# Shaping a minibinder against an RNA pseudouridylate synthase

A protein surface that mixes aromatic and aliphatic side chains with charges and exposed backbone poses a chemical problem: a binder must cover the greasy parts while finding partners for the polar ones. Here that surface consists of strands and loops of an RNA pseudouridylate synthase from Lachnospiraceae, and the binder is a helical protein of 68 residues.

Target sequence: MDIKIFFEDNDIIVALKPAGVPVQPDKTGDKDMLTTLCEMTNNNDIGLIHRLDRPVGGIMVFSKNKKTEAKLSKLMSENNINKTYMAVVYGKTPKDGTMTDFIVKNSRLNTSSIVDSNVKGSKKAVLHYETVAFKNDSELGDISLVKIKLETGRHHQIRVQFANAGFPLLGDQKYGIKTRTRKRFNVALFSCGLSFKLDNKREVMDFFYMPKDYPFDIFN

Starting binder: MEISNEELYELIDFLDEILETSDLSERARQELRELYNKLNAILYRRMFKDFDEDFDEEKFGRDDDERF

Predicted starting complex, target first:
């Protein structure tokens, strides 16, 4: 598996996770991002700092040593890593908005649900979005391209919050619209921007990558 | 005269191929990655600039029946 590398030094590696690839080993035995990076770098100390769902592609940062792993994990917990996502959703979304919900995870089904704030085990989920574009597509109907920033990182957060709001993501088999088409594609969700500052580096680290695959290319 | 989005996609794809397949010195690889990252950043920022052209509040503001 060939991995696009945006940046690599002694402390970090910033790379593109392909859609459909798990971030770490799972029960399927499929080749995962973490194992691949360990092999490419001859380094068994590659650290996983944050996750993307299997069908979600995009930019990720990994640590190459335990000291840097601790630093990046602290930045993540302090919400000091700026992550930007792009999604294609059904419908005509508002110009911008904030979604505040409470989510519970069902580990047996590997799903998440929106629940009332008083439900045991629920966790607050907050995201902000801006509509970047709208099109009435001849095949798909009304679709919107949205830019999303997360305040929280709950399991399937973007997918479940947008579906609950009436704007399900294209290609989402768990929370989306069931279609009769034979055309299959991964959920239209992509990690397109990543920004952070490590105290041992002189400059802010910024990485951007626009998704190229269908259905994102409709908006070109 | 600005580089078109199509030209920008072509340049990014060309750099992808070079970075993936070529036998590069460490310095050359670093320099090409920096250029690659800059081109990706330009394309990213253009997505927002192009979509903002559809919002002209002076053209539509008085015809809106919003109550706030």
């Amino acid at each position: 598996m060939d991995i696009k590398i945006f940046f690599e030094d002694n402390d970090i590696i910033v790379a593109l996770k392909p859609a459909g690839v798990p971030v770490q080993p799972d029960k399927t035995g499929d080749k995962d991002m973490l194992t691949t990076l360990c092999e490419m770098t001859n380094n068994n100390d590659i650290g996983l700092i944050h996750r993307l769902d299997r069908p979600v592609g995009g930019i990720m940062v990994f640590s190459k040593n335990k000291k840097t792993e601790a630093k990046l994990s602290k930045l993540m917990s302090e919400n000091n890593i700026n992550k930007t996502y792009m999604a294609v959703v059904y419908g005509k979304t508002p110009k911008d908005g904030t979604m505040t919900d409470f989510i519970v995870k069902n580990s047996r089904l590997n799903t998440s649900s929106i629940v009332d704030s008083n439900v045991k085990g629920s966790k607050k989920a907050v995201l902000h979005y801006e509509t970047v574009a709208f099109k009435n597509d001849s095949e798909l109907g009304d679709i919107s391209l949205v830019k999303i920033k997360l305040e929280t990182g709950r399991h399937h957060q973007i997918r479940v919050q947008f579906a609950n709001a009436g704007f399900p993501l294209l290609g989402d088999q768990k929370y989306g619209i069931k279609t009769r088409t034979r055309k299959r594609f991964n959920v239209a969700l992509f990690s397109c921007g990543l920004s952070f500052k490590l105290d041992n580096k002189r400059e802010v680290m910024d990485f951007f990558y626009m998704p190229k695959d269908y259905p994102f290319d409709i908006f070109n | 005269m600005e580089i078109s989005n199509e030209e920008l996609y072509e340049l990014i794809d060309f750099l992808d191929e070079i970075l993936e397949t070529s036998d590069l010195s460490e310095r050359a690889r670093q320099e090409l990655r920096e250029l690659y990252n800059k081109l990706n950043a330009i394309l990213y920022r253009r997505m927002f600039k192009d979509f903002d052209e559809d919002f002209d509040e002076e053209k539509f503001g008085r015809d809106d029946d919003e109550r706030f």

Nothing here is measured in a lab: the structures are computed, and so is every outcome. Each mutant is made from the working design, the best so far, and compared with it. Residues belong to the binder unless marked as the target's.

## Mutant 1

Q: In helix 1, D16 packs against target K4 and forms salt bridges with target K4 and K212. In helix 2, R45 grazes target F208. How does D16→E + R45→F stack up against the starting design on predicted binding?

A: Ahead of it, so this becomes the working design. The binder shifts, and E16 gains a hydrogen bond to target Y209 while ceding the target K4 salt bridge to E20. F45 packs against target F208, which A41 leaves. Glutamate's longer reach and the aromatic pairing could each help.

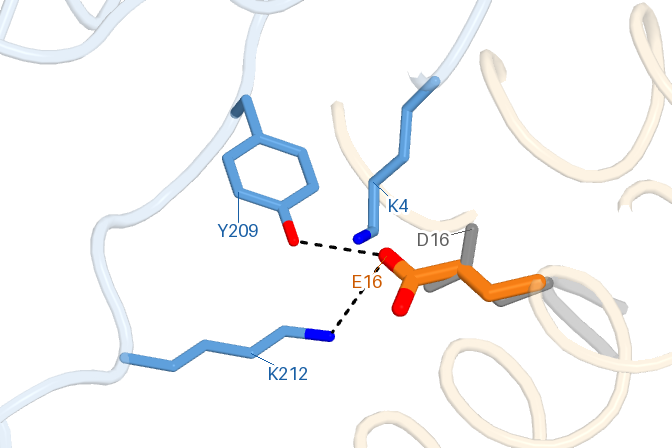
D16→E near target K4, Y209 and K212, with the old side chain gray, the new one orange and target residues blue. In every panel, a dashed line is a polar contact in that particular model; the text follows the consensus of the predictions, so the two can differ.

## Mutant 2

Q: Y9 rests on target K212 and N220, hydrogen-bonding to the latter. Y36 lies against target F6, and F51 against target T131 and V132. Does Y9→Q + Y36→D + F51→K enhance, diminish or preserve predicted binding?

A: It diminishes it. Q9 only brushes target K212, D36 pairs with target K4, and K51 still meets target V132. L43 leaves target M210. The new charge pairing probably cannot repay the lost aromatic packing and hydrogen bond.

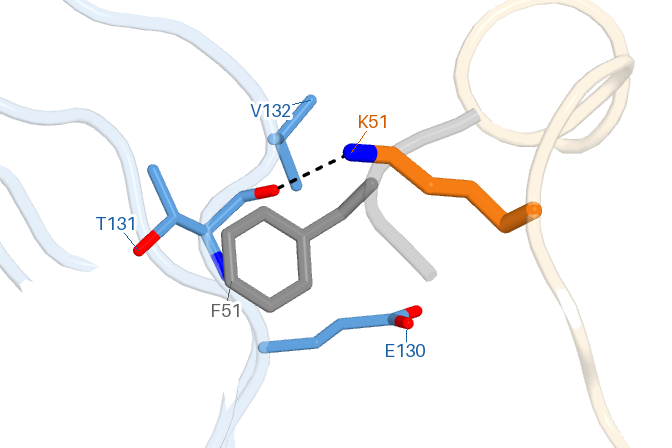
F51→K near target E130, T131 and V132, with the old binder laid onto the new pose.

## Mutant 3

Q: L43 sits against target M210, and F48 against target V132 and K147. R67, in the tail, has no lasting contact. How does L43→M + F48→S + R67→M affect the computed favourability of binding?

A: It falls sharply, and no reliable binding arrangement emerges. Replacing the F48 ring with a small polar serine is a plausible cause, though the changes are not separated.

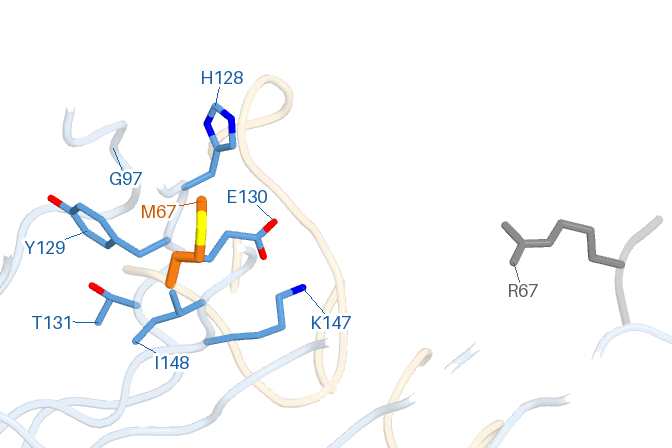
R67→M near target H128, Y129, E130 and K147, with the mutant laid onto the earlier pose.

## Mutant 4

Q: D52 lies in a loop and makes no steady contact. Is D52→E predicted to be affinity-enhancing, affinity-reducing or affinity-neutral?

A: About neutral, and it is not kept. E52 also stays free of the target, while E20 moves from target K4 toward target D2. A similar acid away from the interface probably matters little.

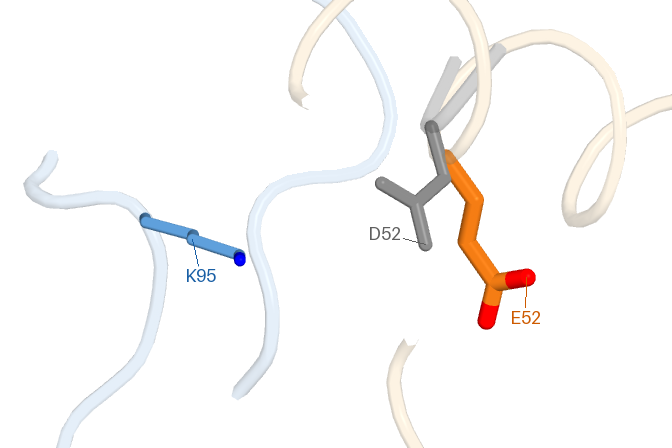
D52→E with target K95.

## Mutant 5

Q: E16 touches target K4, hydrogen-bonds to target Y209 and pairs with target K212. Y36 lies against target F6. How does E16→M + Y36→L compare with the working design on predicted binding?

A: Far behind it. M16 packs against target K4 and F6, but L36 scarcely reaches that ring. Y9 swings from target N220 to target M210 and P211. Methionine cannot replace the carboxylate's polar bonds, and leucine offers less surface than tyrosine, so both may cost something.

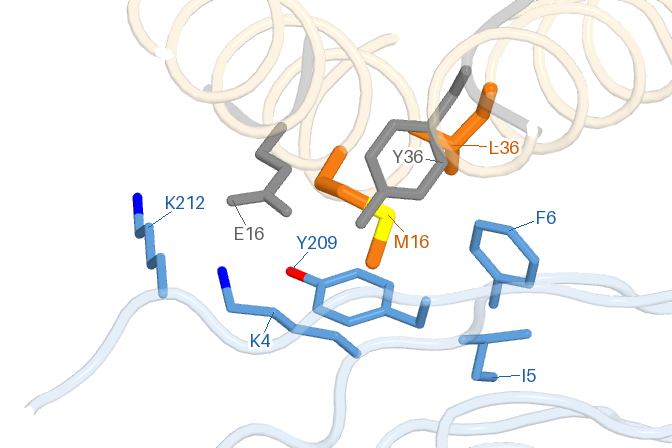
E16→M + Y36→L near target K4, F6, Y209 and K212.

## Mutant 6

Q: E20 pairs with target K4 but lies near the like-charged target D2. R33 leans on target I5, and F45 on target F208. Is predicted binding stronger, weaker or unchanged with E20→T + R33→F + F45→I?

A: Much weaker, with no dependable pose. Threonine gives up a salt bridge, and both it and isoleucine are beta-branched, which helices disfavour. Those costs, or a rigid ring replacing flexible R33, could be responsible.

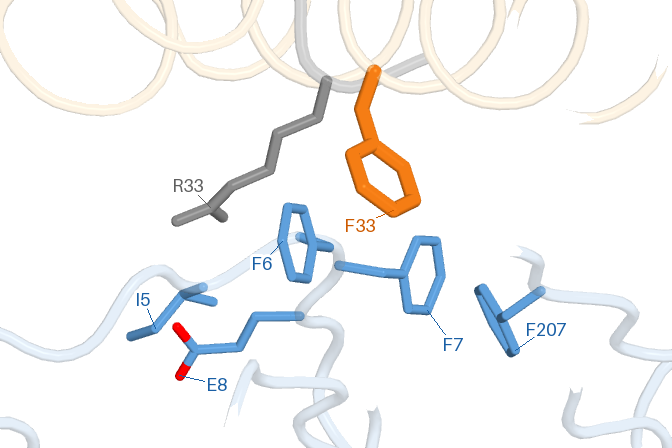
R33→F near target I5, F6, F7, E8 and F207.

## Mutant 7

Q: R33 leans on target I5, while Y44 nestles among target C192, F208 and M210. What does R33→N + Y44→S do to the computed favourability of binding?

A: It drops steeply, and the binder cannot be placed with confidence. Serine would leave the hydrophobic patch under Y44 uncovered, although shortening R33 may also contribute.

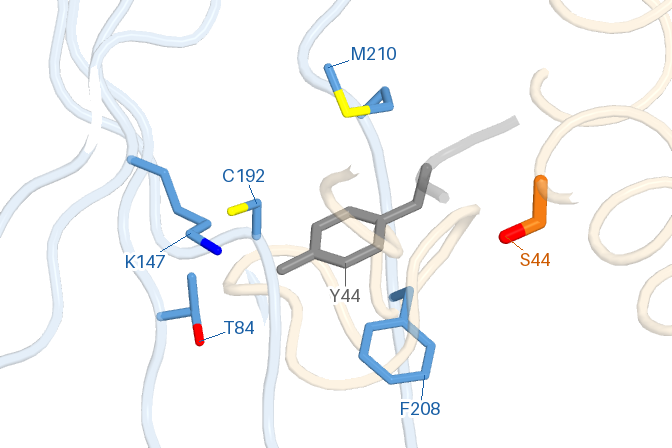
Y44→S near target C192, F208 and M210, with the mutant laid onto the earlier pose.

## Mutant 8

Q: M47 contacts target V132 and M210. K59, in helix 3, skims target K149, and R67 is free. How would you categorise the predicted affinity effect of M47→D + K59→E + R67→K?

A: Strongly affinity-reducing, and no convincing complex forms in the prediction. The likeliest culprit is D47, which would put a charge against nonpolar side chains.

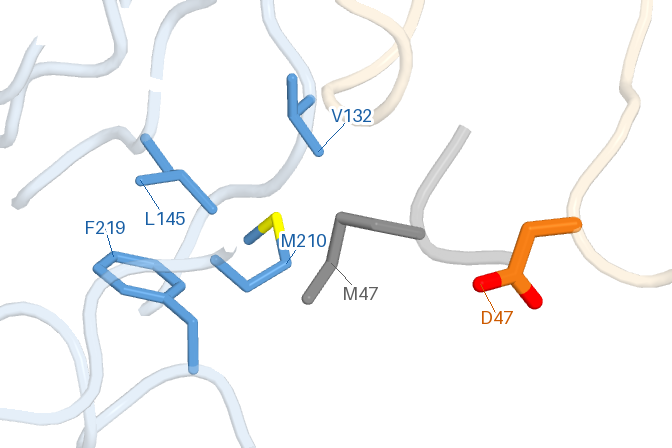
M47→D near target V132, L145, M210 and F219, with the mutant laid onto the earlier pose.

## Mutant 9

Q: Y9 rests on target K212 and N220 and hydrogen-bonds to the latter. Where does Y9→R stand against the working design on predicted binding?

A: Ahead of it, and R9 is carried forward. Arginine keeps both kinds of contact with target N220 but leaves target K212, and M47 slips off target V132. A long hydrogen-bond donor may suit this spot, where the shorter glutamine misses target N220, but the contacts do not explain the gain over tyrosine.

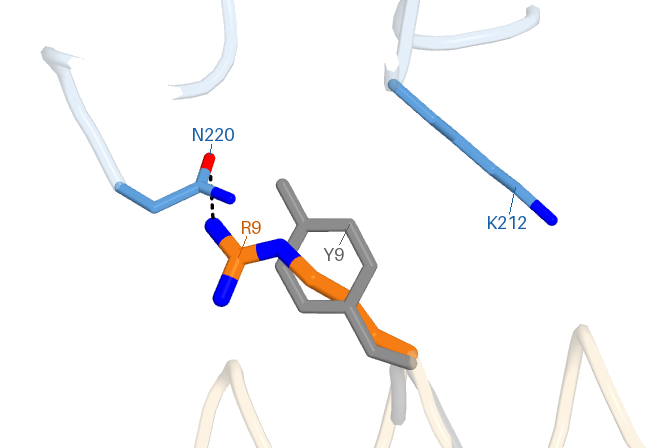
Y9→R near target K212 and N220.

## Mutant 10

Q: F55, in a loop, has no consistent partner in the working design. Does F55→E enhance, diminish or preserve predicted binding?

A: It roughly preserves it, and F55 stays. E55 comes near the like-charged target E130, but the loop may be mobile or exposed enough to tolerate that.

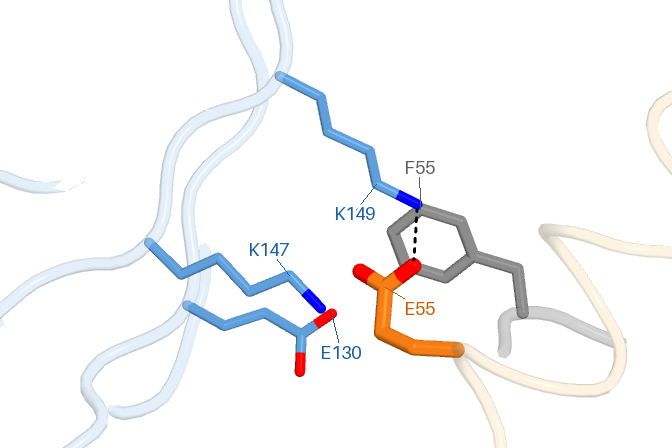
F55→E near target E130, K147 and K149, with the old binder laid onto the new pose.

## Mutant 11

Q: Y36 lies against target F6. Neither E10 in helix 1 nor D64 in helix 3 holds a contact. How does E10→I + Y36→W + D64→F affect the computed favourability of binding?

A: It goes up, and all three changes enter the working design. W36 spans target K4, F6 and Y209, and E16 now packs against target Y209 too. The broader indole ring is the natural explanation, since I10 and F64 stay off the target, but indirect help from them cannot be excluded.

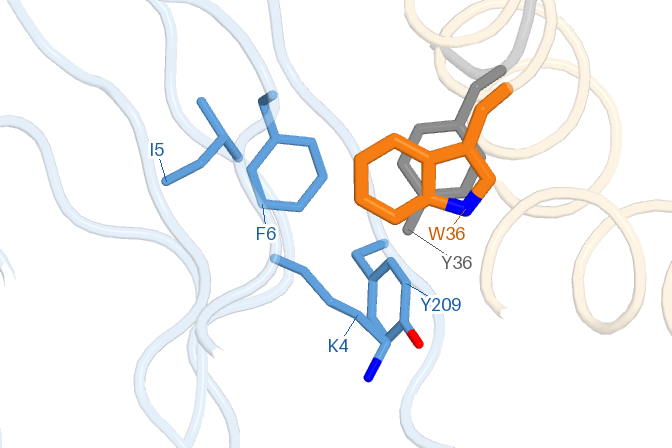
Y36→W near target K4, I5, F6 and Y209.

## Mutant 12

Q: W36 covers target K4, F6 and Y209, while R67 and F68 in the tail are unengaged. Is W36→E + R67→Y + F68→Y predicted to be affinity-enhancing, affinity-reducing or affinity-neutral?

A: Affinity-reducing, by a wide margin. E36 and E16 both pair with target K4, and the tyrosines find no partner. R33 leaves target F6, and F51 leaves target V132. As with D36, a salt bridge seems a poor substitute for a ring.

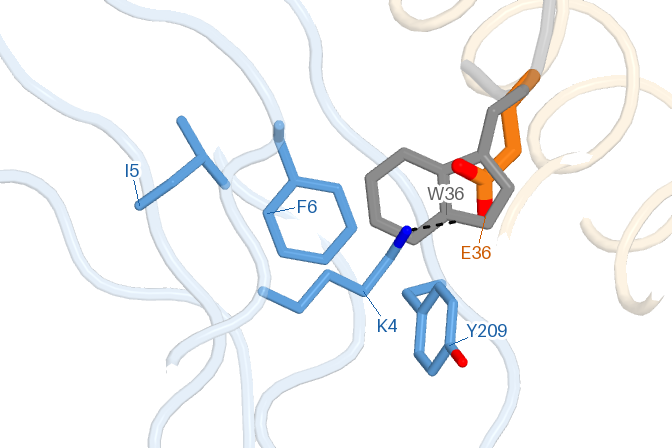
W36→E near target K4, I5, F6 and Y209.

## Mutant 13

Q: Next to W36 and its contacts with target K4, F6 and Y209, N37 hydrogen-bonds to the backbone of target F6. F51 touches target V132. How does W36→E + N37→W + F51→Y stack up on predicted binding?

A: Far behind the working design, without a trustworthy pose. Besides the loss of the ring at 36, a bulky W37 may crowd the backbone that asparagine reaches. The effect of Y51 cannot be told apart.

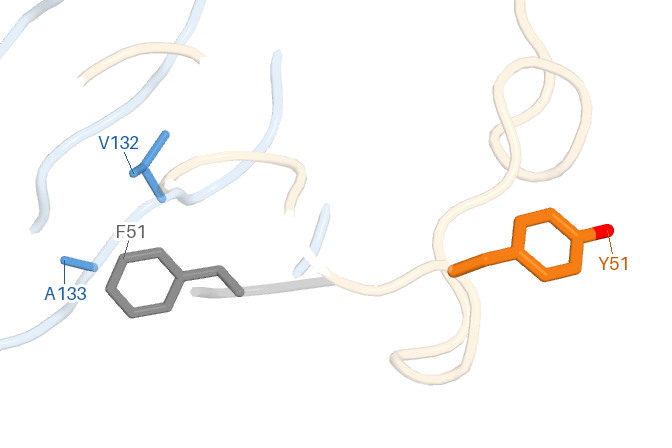
F51→Y near target V132 and A133, with the mutant laid onto the earlier pose.

## Mutant 14

Q: W36 and N40 both press on target Y209, W36 also covers target K4 and F6, and R67 is free. Is predicted binding stronger, weaker or unchanged with W36→M + N40→M + R67→L?

A: Much weaker, and the binder's placement becomes uncertain. Hydrophobicity alone appears insufficient: M36 lacks a flat ring, and M40 may be too long for its space.

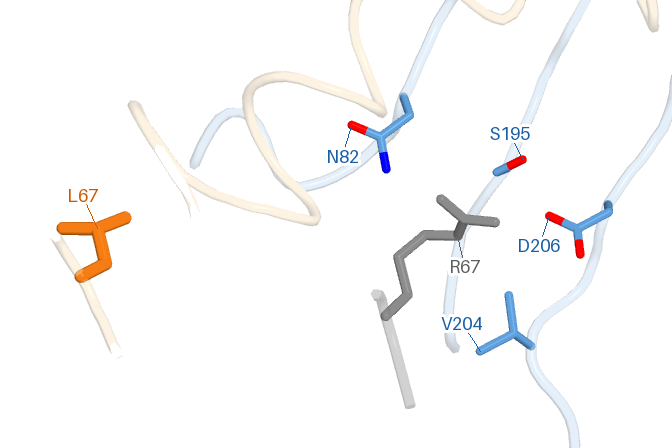
R67→L near target N82, S195, V204 and D206, with the mutant laid onto the earlier pose.

## Mutant 15

Q: A41 is back against target F208 in the working design, and R67 has no stable partner. What does A41→V + R67→I do to the computed favourability of binding?

A: It goes down a long way. V41 still meets target F208, I67 stays free, and E16 gains a salt bridge to target K4 as the binder shifts. These contacts do not account for the drop, though a branched valine may fit poorly in a tight helical position.

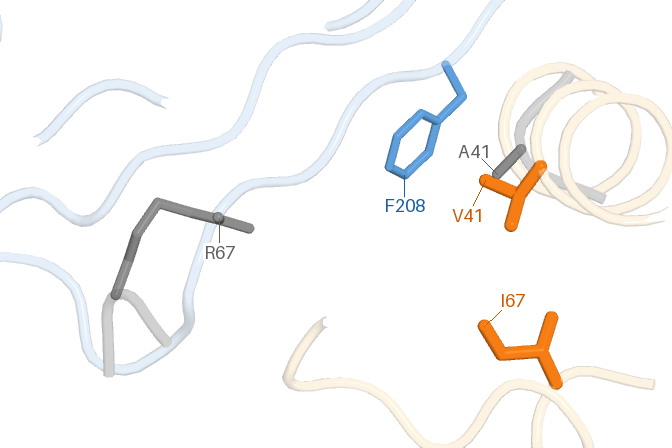
A41→V + R67→I with target F208, the old binder laid onto the new pose.

## Mutant 16

Q: W36 lies across target K4, F6 and Y209, with N40 sharing the last of these. How would you categorise the predicted affinity effect of W36→E + N40→V?

A: Strongly affinity-reducing, with no credible pose. Every mutant carrying E36 fares badly, so the missing ring is again suspect and the role of V40 remains open.

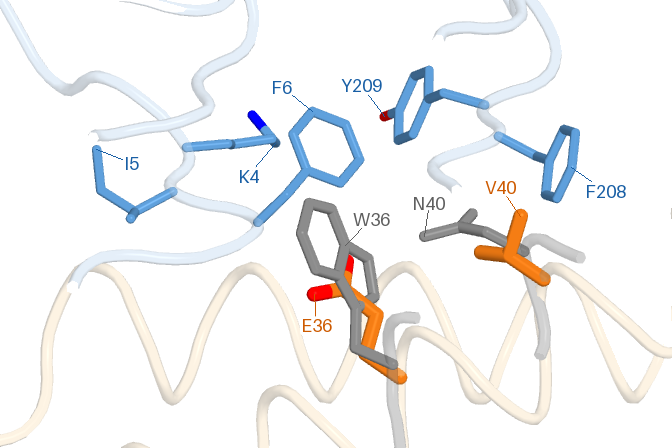
W36→E + N40→V near target K4, F6, F208 and Y209, with the mutant laid onto the earlier pose.

## Mutant 17

Q: N37 hydrogen-bonds to the backbone of target F6, and D52 has no steady contact. Where does N37→Q + D52→E stand against the working design on predicted binding?

A: Far behind it. Q37 keeps the hydrogen bond and adds packing against target F6 and F207, while F51 picks up target E130, so the contacts do not explain the loss. Because D52→E alone is about neutral in an earlier design, suspicion falls on glutamine's extra length.

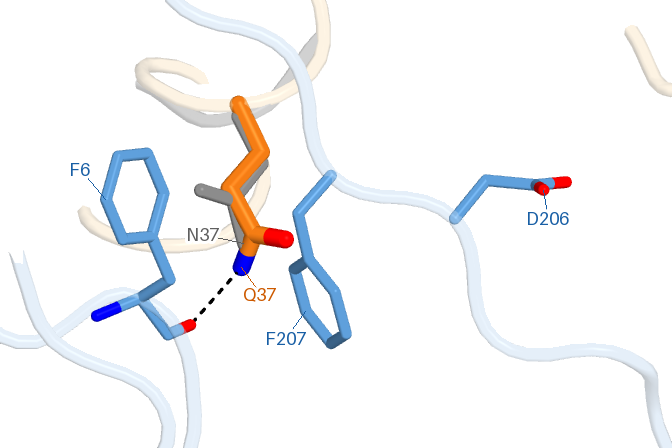
N37→Q near target F6, D206 and F207.

## The resulting design

Mutant 11 is the best overall, carrying Y9→R + E10→I + D16→E + Y36→W + R45→F + D64→F. Its predicted binding is far better than the starting design's, and its interface is modelled with confidence.

Final binder: MEISNEELRILIDFLEEILETSDLSERARQELRELWNKLNAILYFRMFKDFDEDFDEEKFGRDFDERF

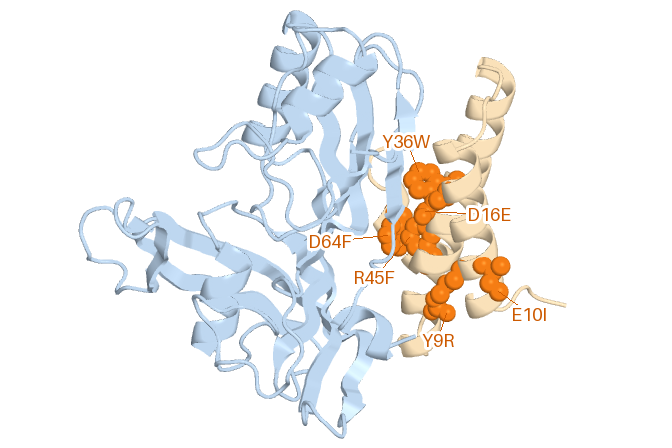
The whole final complex, with the target pale blue, the binder pale orange and side chains that differ from the start as orange spheres.

## What this target wants

The predictions favor a largely hydrophobic face on helix 2. A broad aromatic, W36, covers target K4, F6 and Y209. Y44 and F45 meet target F208, while L43, M47, F48 and F51 extend the packing toward target M210, V132 and K147. Compact residues appear to suit the positions between: N37 at the backbone of target F6, N40 at target Y209 and A41 at target F208. The long R33 reaches the backbone of target I5.

On helix 1, they favor polar partners: D13 and E16 for target K212, E16 also for target Y209, and R9 for target N220.

They argue against acids or nonaromatic replacements at 36, small or charged residues at 44, 47 and 48, extra bulk at 37, 40 and 41, and loss of the acid at 16. Loop positions 52 and 55 tolerate glutamate. Most of these preferences are inferred from changes made together, and among the gains only Y9→R is tested alone.